# A nanobody against a mucin binding domain

The target was a mucin binding domain-containing protein from Lactobacillus helveticus, possibly a single domain of it. The site was a surface of strands and adjoining loops, and the binder was a nanobody, numbered here sequentially along its chain.

Target sequence: MAETSENPETETQEAVINFIDLDQNGKQLTSSGVLRGMPGESINDLYSSEIPLKVIKKAGYKVVFNNFDIPGVTQRFSNNKVMIQIFTIGLSKKDSTEGNN

Starting nanobody: QVKLQQSGGGLVQPGGSLRLSCAASESIFGLYVLGWYRQAPGNQRELVATIDYLGNINYADSVKGRFTISRDNAKNTVYLQMNNLEPGDTAVYYCNLILLSIWEPPKFYWGQGTQVTVSS

The two are predicted to dock like this:
């Protein structure tokens, strides 16, 4: 039988990277959407925050904290059977006096 | 449920100093960001300073060199030392705590607000 099914019963793990506006009490600016992989696989190899951050920074934001892109750390899918992994990048508007964007 | 209790605001002349305090009702540990925001009438709330669990500090450009954020872990208290105050610093100042976890959305906690007025 040809292998055509893309709906396996495997135990993939889910993760999301959320980009939030700290000036508006954590209102979501954007997200990676749901990422899926096997436990131990690198999330950093699957998803890069660079492009969304470039767009957000061009809109006048600065990064206040980022628990996804930690120097020397590879984020990996966990072996958690029911919980989605949530990474958060917190952003705030730069002072308007700088004239950026 | 963490509660944030602020103190230390008031009326001060230009060039003066104030120290804001914000005490948490329980120990803060793990992944966190503590900060100060301010809001003047008719304006959006803006970030003033943050300090995170790694000791990284951010300041708004308008307050760099004049304001200093610090934390006393033993007292579960974050401070904002405000020097060389200007009329443009007049606002309600809010203490903020963000608790981060990889298993749930961030939790935000806000202090009650403290009025700072810089006027002669």
């Amino acid at each position: 039988m040809a292998e055509t099914s893309e709906n396996p019963e495997t135990e993939t793990q889910e993760a999301v990277i959320n980009f939030i506006d700290l000036d508006q009490n954590g209102k979501q600016l954007t997200s990676s959407g749901v990422l899926r992989g096997m436990p131990g696989e690198s999330i950093n190899d699957l998803y890069s925050s660079e492009i969304p951050l470039k767009v957000i920074k061009k809109a006048g934001y600065k990064v206040v904290f980022n628990n996804f892109d930690i120097p020397g750390v590879t984020q990996r899918f966990s072996n958690n059977k029911v919980m989605i992994q949530i990474f958060t990048i917190g952003l705030s508007k730069k002072d308007s006096t700088e004239g950026n964007n | 449920q963490v509660k944030l209790q602020q103190s230390g605001g008031g009326l001060v002349q230009p060039g003066g100093s104030l120290r804001l305090s914000c005490a948490a009702s329980e120990s803060i540990f793990g992944l966190y960001v503590l900060g100060w925001y301010r809001q003047a009438p008719g304006n959006q709330r803006e970030l003033v300073a943050t300090i995170d669990y790694l000791g990284n500090i951010n300041y708004a450009d308008s307050v760099k060199g004049r304001f200093t954020i610090s934390r006393d872990n033993a007292k579960n208290t974050v401070y904002l030392q405000m020097n060389n105050l200007e009329p443009g610093d007049t606002a309600v100042y809010y203490c903020n705590l963000i608790l981060l976890s990889i298993w749930e959305p961030p939790k935000f906690y806000w202090g009650q607000g403290t009025q700072v007025t810089v006027s002669s």

Structures were modelled, and whether a change raised, lowered or preserved binding was judged by computation, not measurement.

At the start, the binder's CDR2 loop lay along target Lys62 and Val64. CDR3 paired its backbone with target Ile86 and reached the loops around Asn25 and Met83. Each new design was made from, and compared with, the best so far, called the working design.

## The strands around Phe65 and Ile86

The first design combined V33F and I98N. Binder Val33 had packed against target Phe65, while Ile98 had grazed Leu22 and Phe65. Binding was expected to decrease sharply, and the starting design was retained. No reliable pose emerged, so any explanation is tentative: the ring may have crowded Phe65, or the polar asparagine may have suited its oily surroundings poorly.

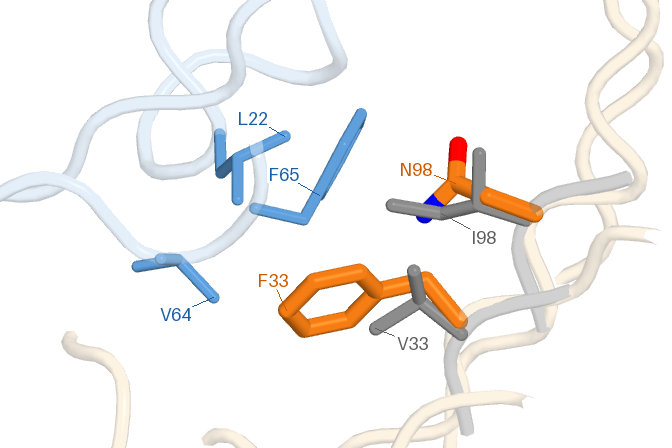
V33F and I98N laid onto the earlier pose, with old side chains gray, new ones orange, and target Leu22, Val64 and Phe65 blue. These views use one predicted model apiece and draw its polar contacts as dashes; the description keeps to bonds found in a majority of the models.

Next came N58Y and I102L. Binder Asn58 had hydrogen-bonded to the backbone of target Val64, and Ile102 had paired with the Ile86 backbone. Predicted binding improved, and this became the working design. Tyr58 lay against target Lys62 and Val64, while Leu102 kept the pairing and met Phe87. Binder Asp61 gained a salt bridge to Lys62, although hydrogen bonds from binder Tyr59 and Ser62 were lost. The added nonpolar contact probably outweighed those losses.

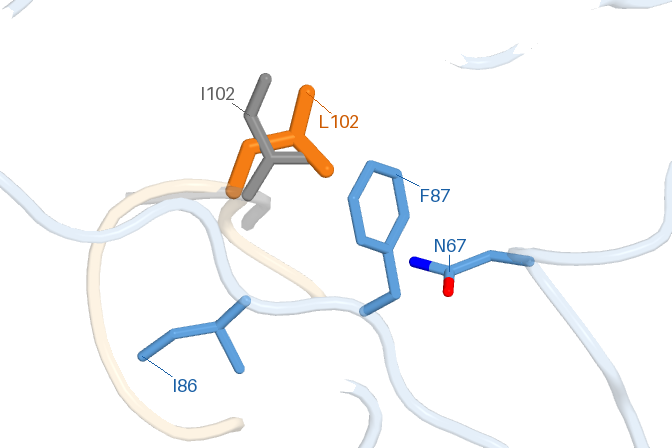
I102L beside target Asn67, Ile86 and Phe87.

V33I and Y53D altered binder residues that rested on target Phe65 and Asn67, respectively. Bearing these substitutions, the binder was predicted to bind far less strongly. Ile33 still met Phe65, but Asp53 found no lasting partner, and contacts with target Ile70 and Lys62 faded. Removing the ring may have loosened CDR2.

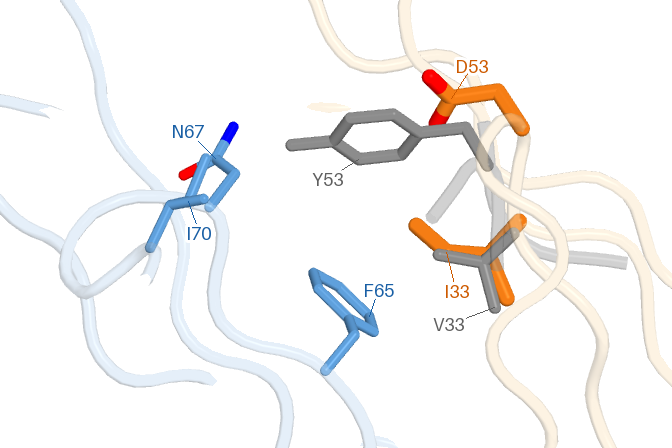
V33I and Y53D near target Phe65, Asn67 and Ile70.

Y58S and L102I replaced the tyrosine covering target Lys62 and Val64 and the leucine beside Ile86 and Phe87. The pair weakened computed affinity. Ile102 preserved the leucine's contacts, but Ser58 only brushed Lys62, and both the salt bridge and binder Tyr53's packing disappeared. The missing ring was the likelier cause.

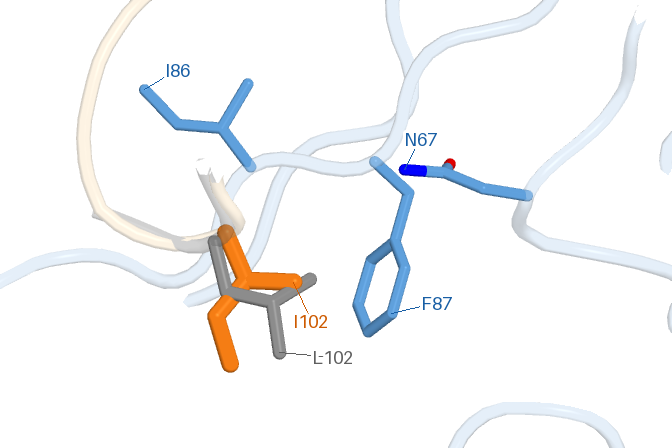
L102I beside target Asn67, Ile86 and Phe87.

## CDR3 and its surroundings

W103F and F108L trimmed two aromatic side chains. Binder Trp103 had spread across target Asn80, Met83, Ile84 and Gln85, and Phe108 across Leu22, Asn25 and Gly26. Predicted affinity fell steeply. The model gave no dependable pose, suggesting that at least one of these broad surfaces anchored the loop.

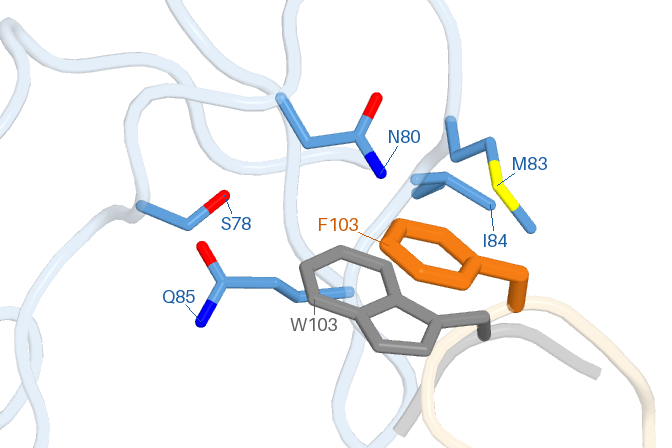
W103F laid onto the earlier pose, near target Ser78, Asn80, Met83, Ile84 and Gln85.

D52E and E104P changed binder residues that only skimmed target Phe65 and Ile86, respectively. They weakened modelled binding. The replacements were equally peripheral, yet binder Tyr58 lost its packing on Lys62, and Trp103 on Gln85. Proline may have constrained the neighbouring tryptophan, but the contacts did not settle the cause.

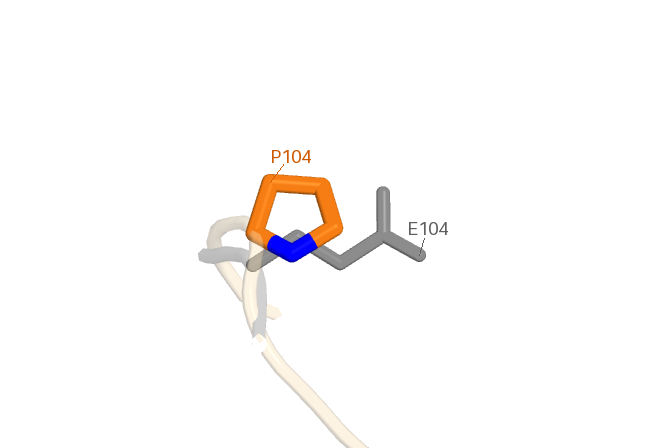
E104P, with the old binder laid onto the new pose and no target residue close enough to draw.

L102F and F108G replaced the leucine at target Ile86 and Phe87 and the ring over Leu22, Asn25 and Gly26. Binding was expected to decrease greatly. The pose shifted: Phe102 touched target Ile84 and Ile86 without the backbone pairing, and Gly108 scarcely reached Asn25. New contacts with target Leu22 and Asp23 apparently could not offset these losses and others in CDR2.

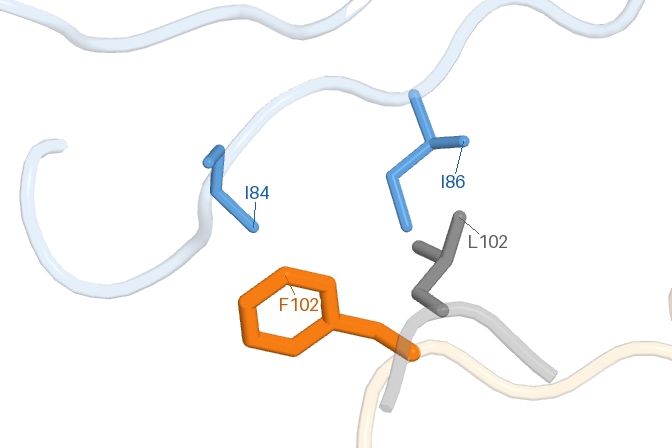
L102F near target Ile84 and Ile86, with the old binder laid onto the new pose.

E104S and P105L involved binder residues at the fringe of target Ile86. Predicted binding was essentially unchanged, and neither was carried forward. Both stayed marginal, with Leu105 also grazing target Asn18, although binder Ile98 settled against Phe65. These side chains probably contributed little.

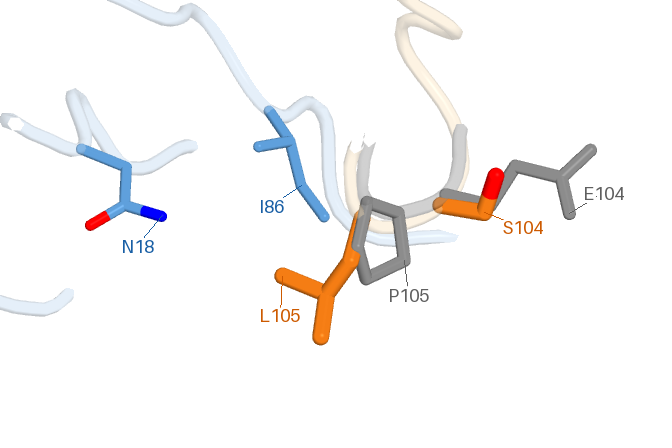
P105L and E104S near target Asn18 and Ile86.

The following design carried S101A and P106Y. Binder Ser101 had lightly touched target Ile86, and Pro106 had brushed Ile20 and Thr88. So modified, the binder was predicted to bind less strongly. Ala101 remained marginal, while Tyr106 packed on target Ile20 and Gly26 and hydrogen-bonded to the Gly26 backbone. These gains did not explain the decline; proline may have helped shape the loop.

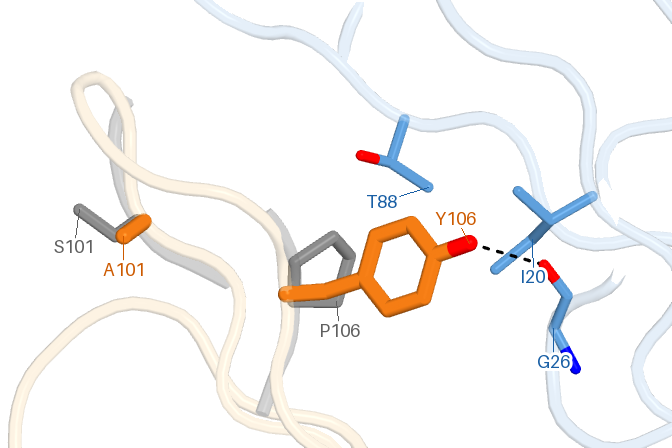
P106Y and S101A near target Ile20, Gly26 and Thr88.

## CDR2 and the stretch from Lys62 to Asn67

Y58F removed the hydroxyl from the ring over target Lys62 and Val64, and P105A replaced a proline grazing Ile86. Computed affinity stayed about level, so the working design stood. Phe58 packed as tyrosine had, and Ala105 remained peripheral. The hydroxyl therefore seemed dispensable.

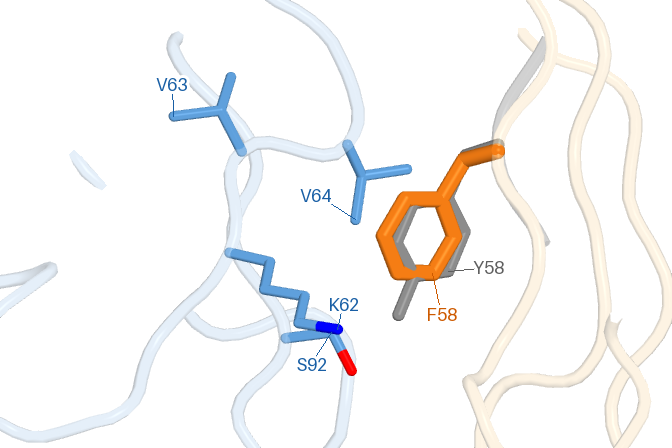
Y58F beside target Lys62, Val63, Val64 and Ser92.

Y58A and L102V shortened the binder side chains at target Lys62 and Val64 and at Ile86 and Phe87. Predicted affinity fell. Val102 retained the leucine's contacts, but Ala58 made none that lasted. Binder Tyr59 regained its backbone bond to Lys62, while the salt bridge and Tyr53's packing vanished, as they had with serine. This again pointed to the ring at 58.

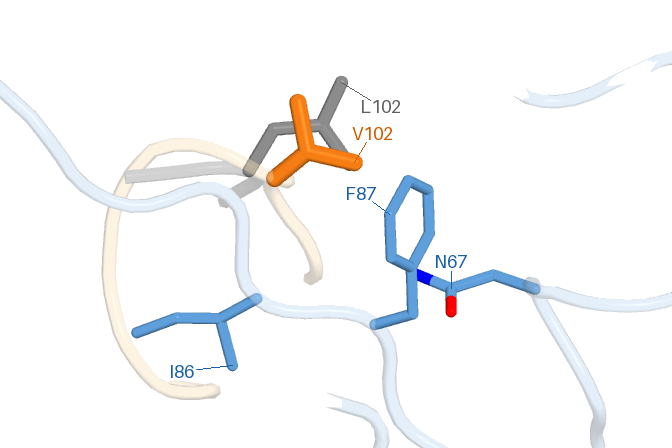
L102V beside target Asn67, Ile86 and Phe87.

D52F and Y59F followed. Binder Asp52 had only skimmed target Phe65, and Tyr59 had no stable partner. The substitutions strengthened modelled binding and entered the working design. Phe52 packed against target Phe65 and Asn67, binder Tyr53 gained a hydrogen bond to Asn67, and Phe59 merely grazed Lys62. An aromatic ring plausibly suited Phe65 better than a carboxylate, which is costly to bury.

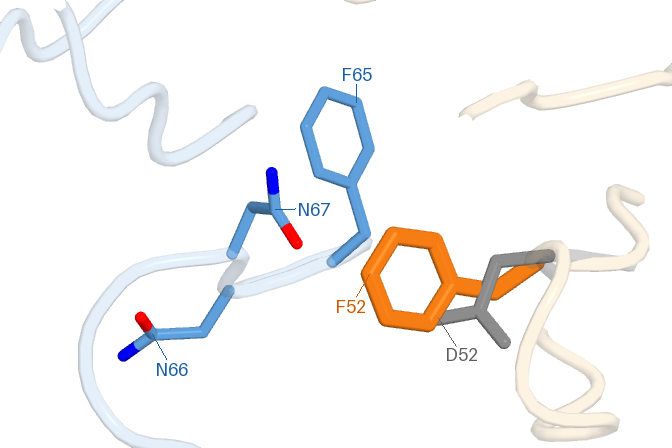
D52F beside target Phe65, Asn66 and Asn67.

F52D and Y58S removed the ring on target Phe65 and Asn67 and the ring on Lys62 and Val64. Binding was expected to decrease substantially. Asp52 hardly reached Phe65, and although Ser58 hydrogen-bonded to Lys62, the salt bridge and binder Tyr53's hydrogen bond were lost. A small polar contact apparently could not replace broad packing.

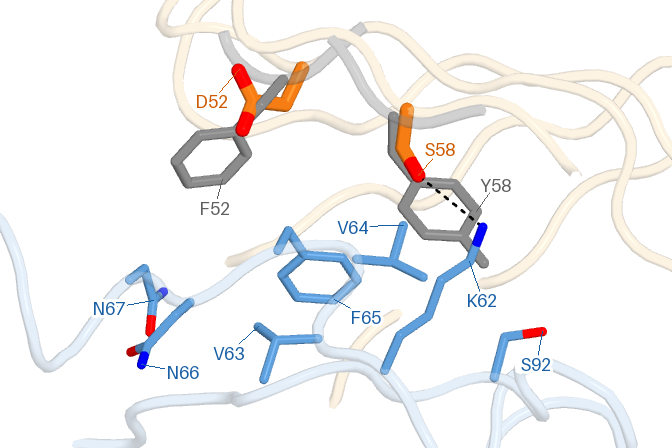
Y58S and F52D along target Lys62 to Asn67, with Ser92.

Y53H and P106L changed the tyrosine that packed on and hydrogen-bonded to target Asn67, and the proline now resting on Thr88. Predicted binding was much reduced. His53 held no consistent contact, binder Leu100 also left Asn67, and Leu106 met target Ile20 instead of Thr88. Lost contact with Asn67, an altered CDR3 shape, or both could have been responsible.

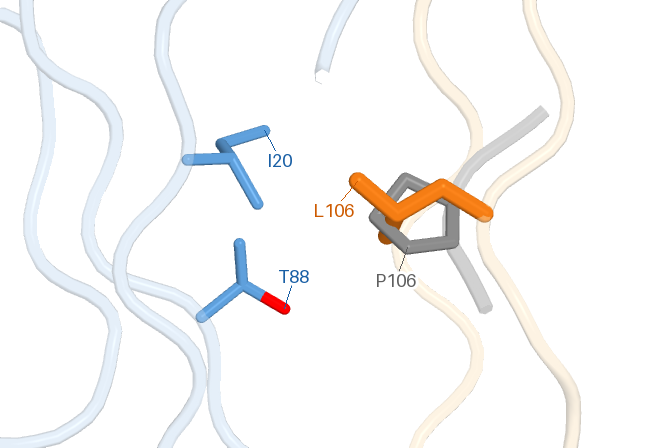
P106L near target Ile20 and Thr88.

## Contacts across the binding loops

L31M replaced a binder residue grazing target Asn67, and L102N the leucine that paired with Ile86 and packed on Phe87. Bearing both, the binder was predicted to bind more strongly, and it became the working design. Met31 stayed peripheral. Asn102 gave up Phe87 but kept the pairing and added a hydrogen bond to the Ile86 backbone. A side-chain amide can satisfy an exposed strand edge, which may explain the gain.

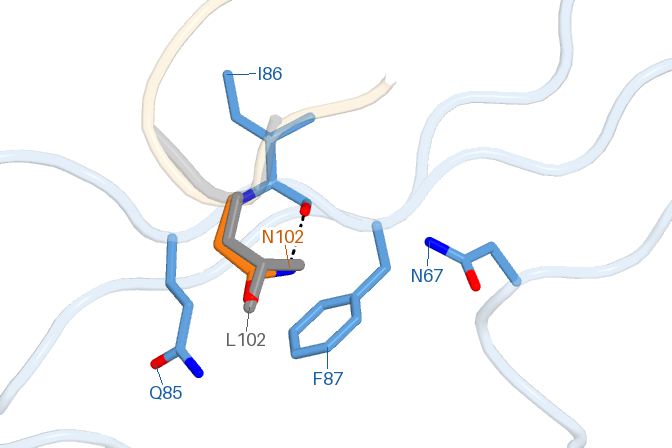
L102N beside target Asn67, Gln85, Ile86 and Phe87.

F52I and N102I replaced the ring on target Phe65 and Asn67 and the asparagine bonded to Ile86. They greatly weakened computed affinity. Ile52 reached only Phe65, binder Tyr53 lost its hold on Asn67, and Ile102 kept just the backbone pairing. Hydrophobicity alone seemed insufficient, though the two effects could not be separated.

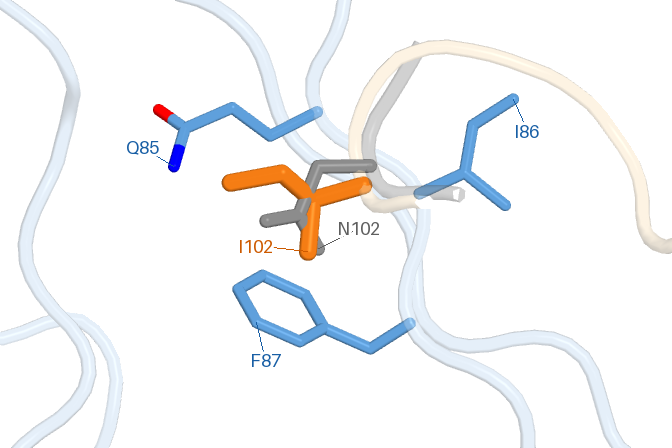
N102I beside target Gln85, Ile86 and Phe87.

V33F and T50L enlarged binder residues packed against target Phe65 and Val64, respectively. Predicted affinity fell sharply. Phe33 still met Phe65, but Leu50 barely reached Val64. Binder Phe52 lost its packing, and Tyr53 its hydrogen bond. The extra bulk probably displaced these neighbours.

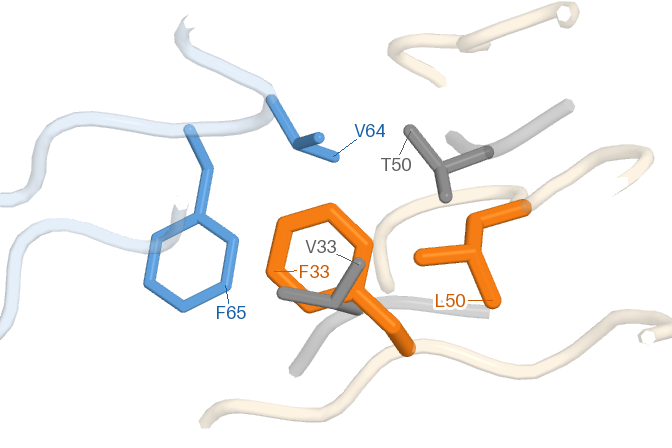
V33F and T50L beside target Val64 and Phe65.

## The assembled interface

The best design overall carried L31M, D52F, N58Y, Y59F and I102N. Its predicted binding was far better than that of the starting nanobody, and its interface was modelled with confidence.

Final nanobody: QVKLQQSGGGLVQPGGSLRLSCAASESIFGMYVLGWYRQAPGNQRELVATIFYLGNIYFADSVKGRFTISRDNAKNTVYLQMNNLEPGDTAVYYCNLILLSNWEPPKFYWGQGTQVTVSS

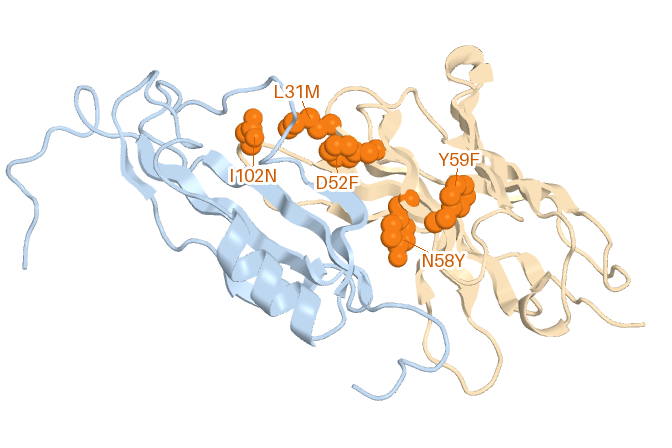
The final complex, with the target pale blue, the binder pale orange, and side chains that differ from the start as orange spheres.

The predictions favored aromatic cover for the target's Lys62 to Asn67 stretch: phenylalanine at binder position 52, tyrosine at 53, and either at 58. Beside these, they favored compact Val33 and Thr50. In CDR3, they favored backbone pairing with target Ile86, best with asparagine at 102, along with Pro106 and the broad rings of Trp103 and Phe108. Positions 104 and 105 appeared more tolerant, with the possible exception of proline at 104.

Because substitutions came in pairs, these individual preferences remain inferences. The predictions argued against shrinking the interface rings, adding bulk at 33 or 50, placing acidic residues at 52 or 53, and disrupting the pairing with target Ile86.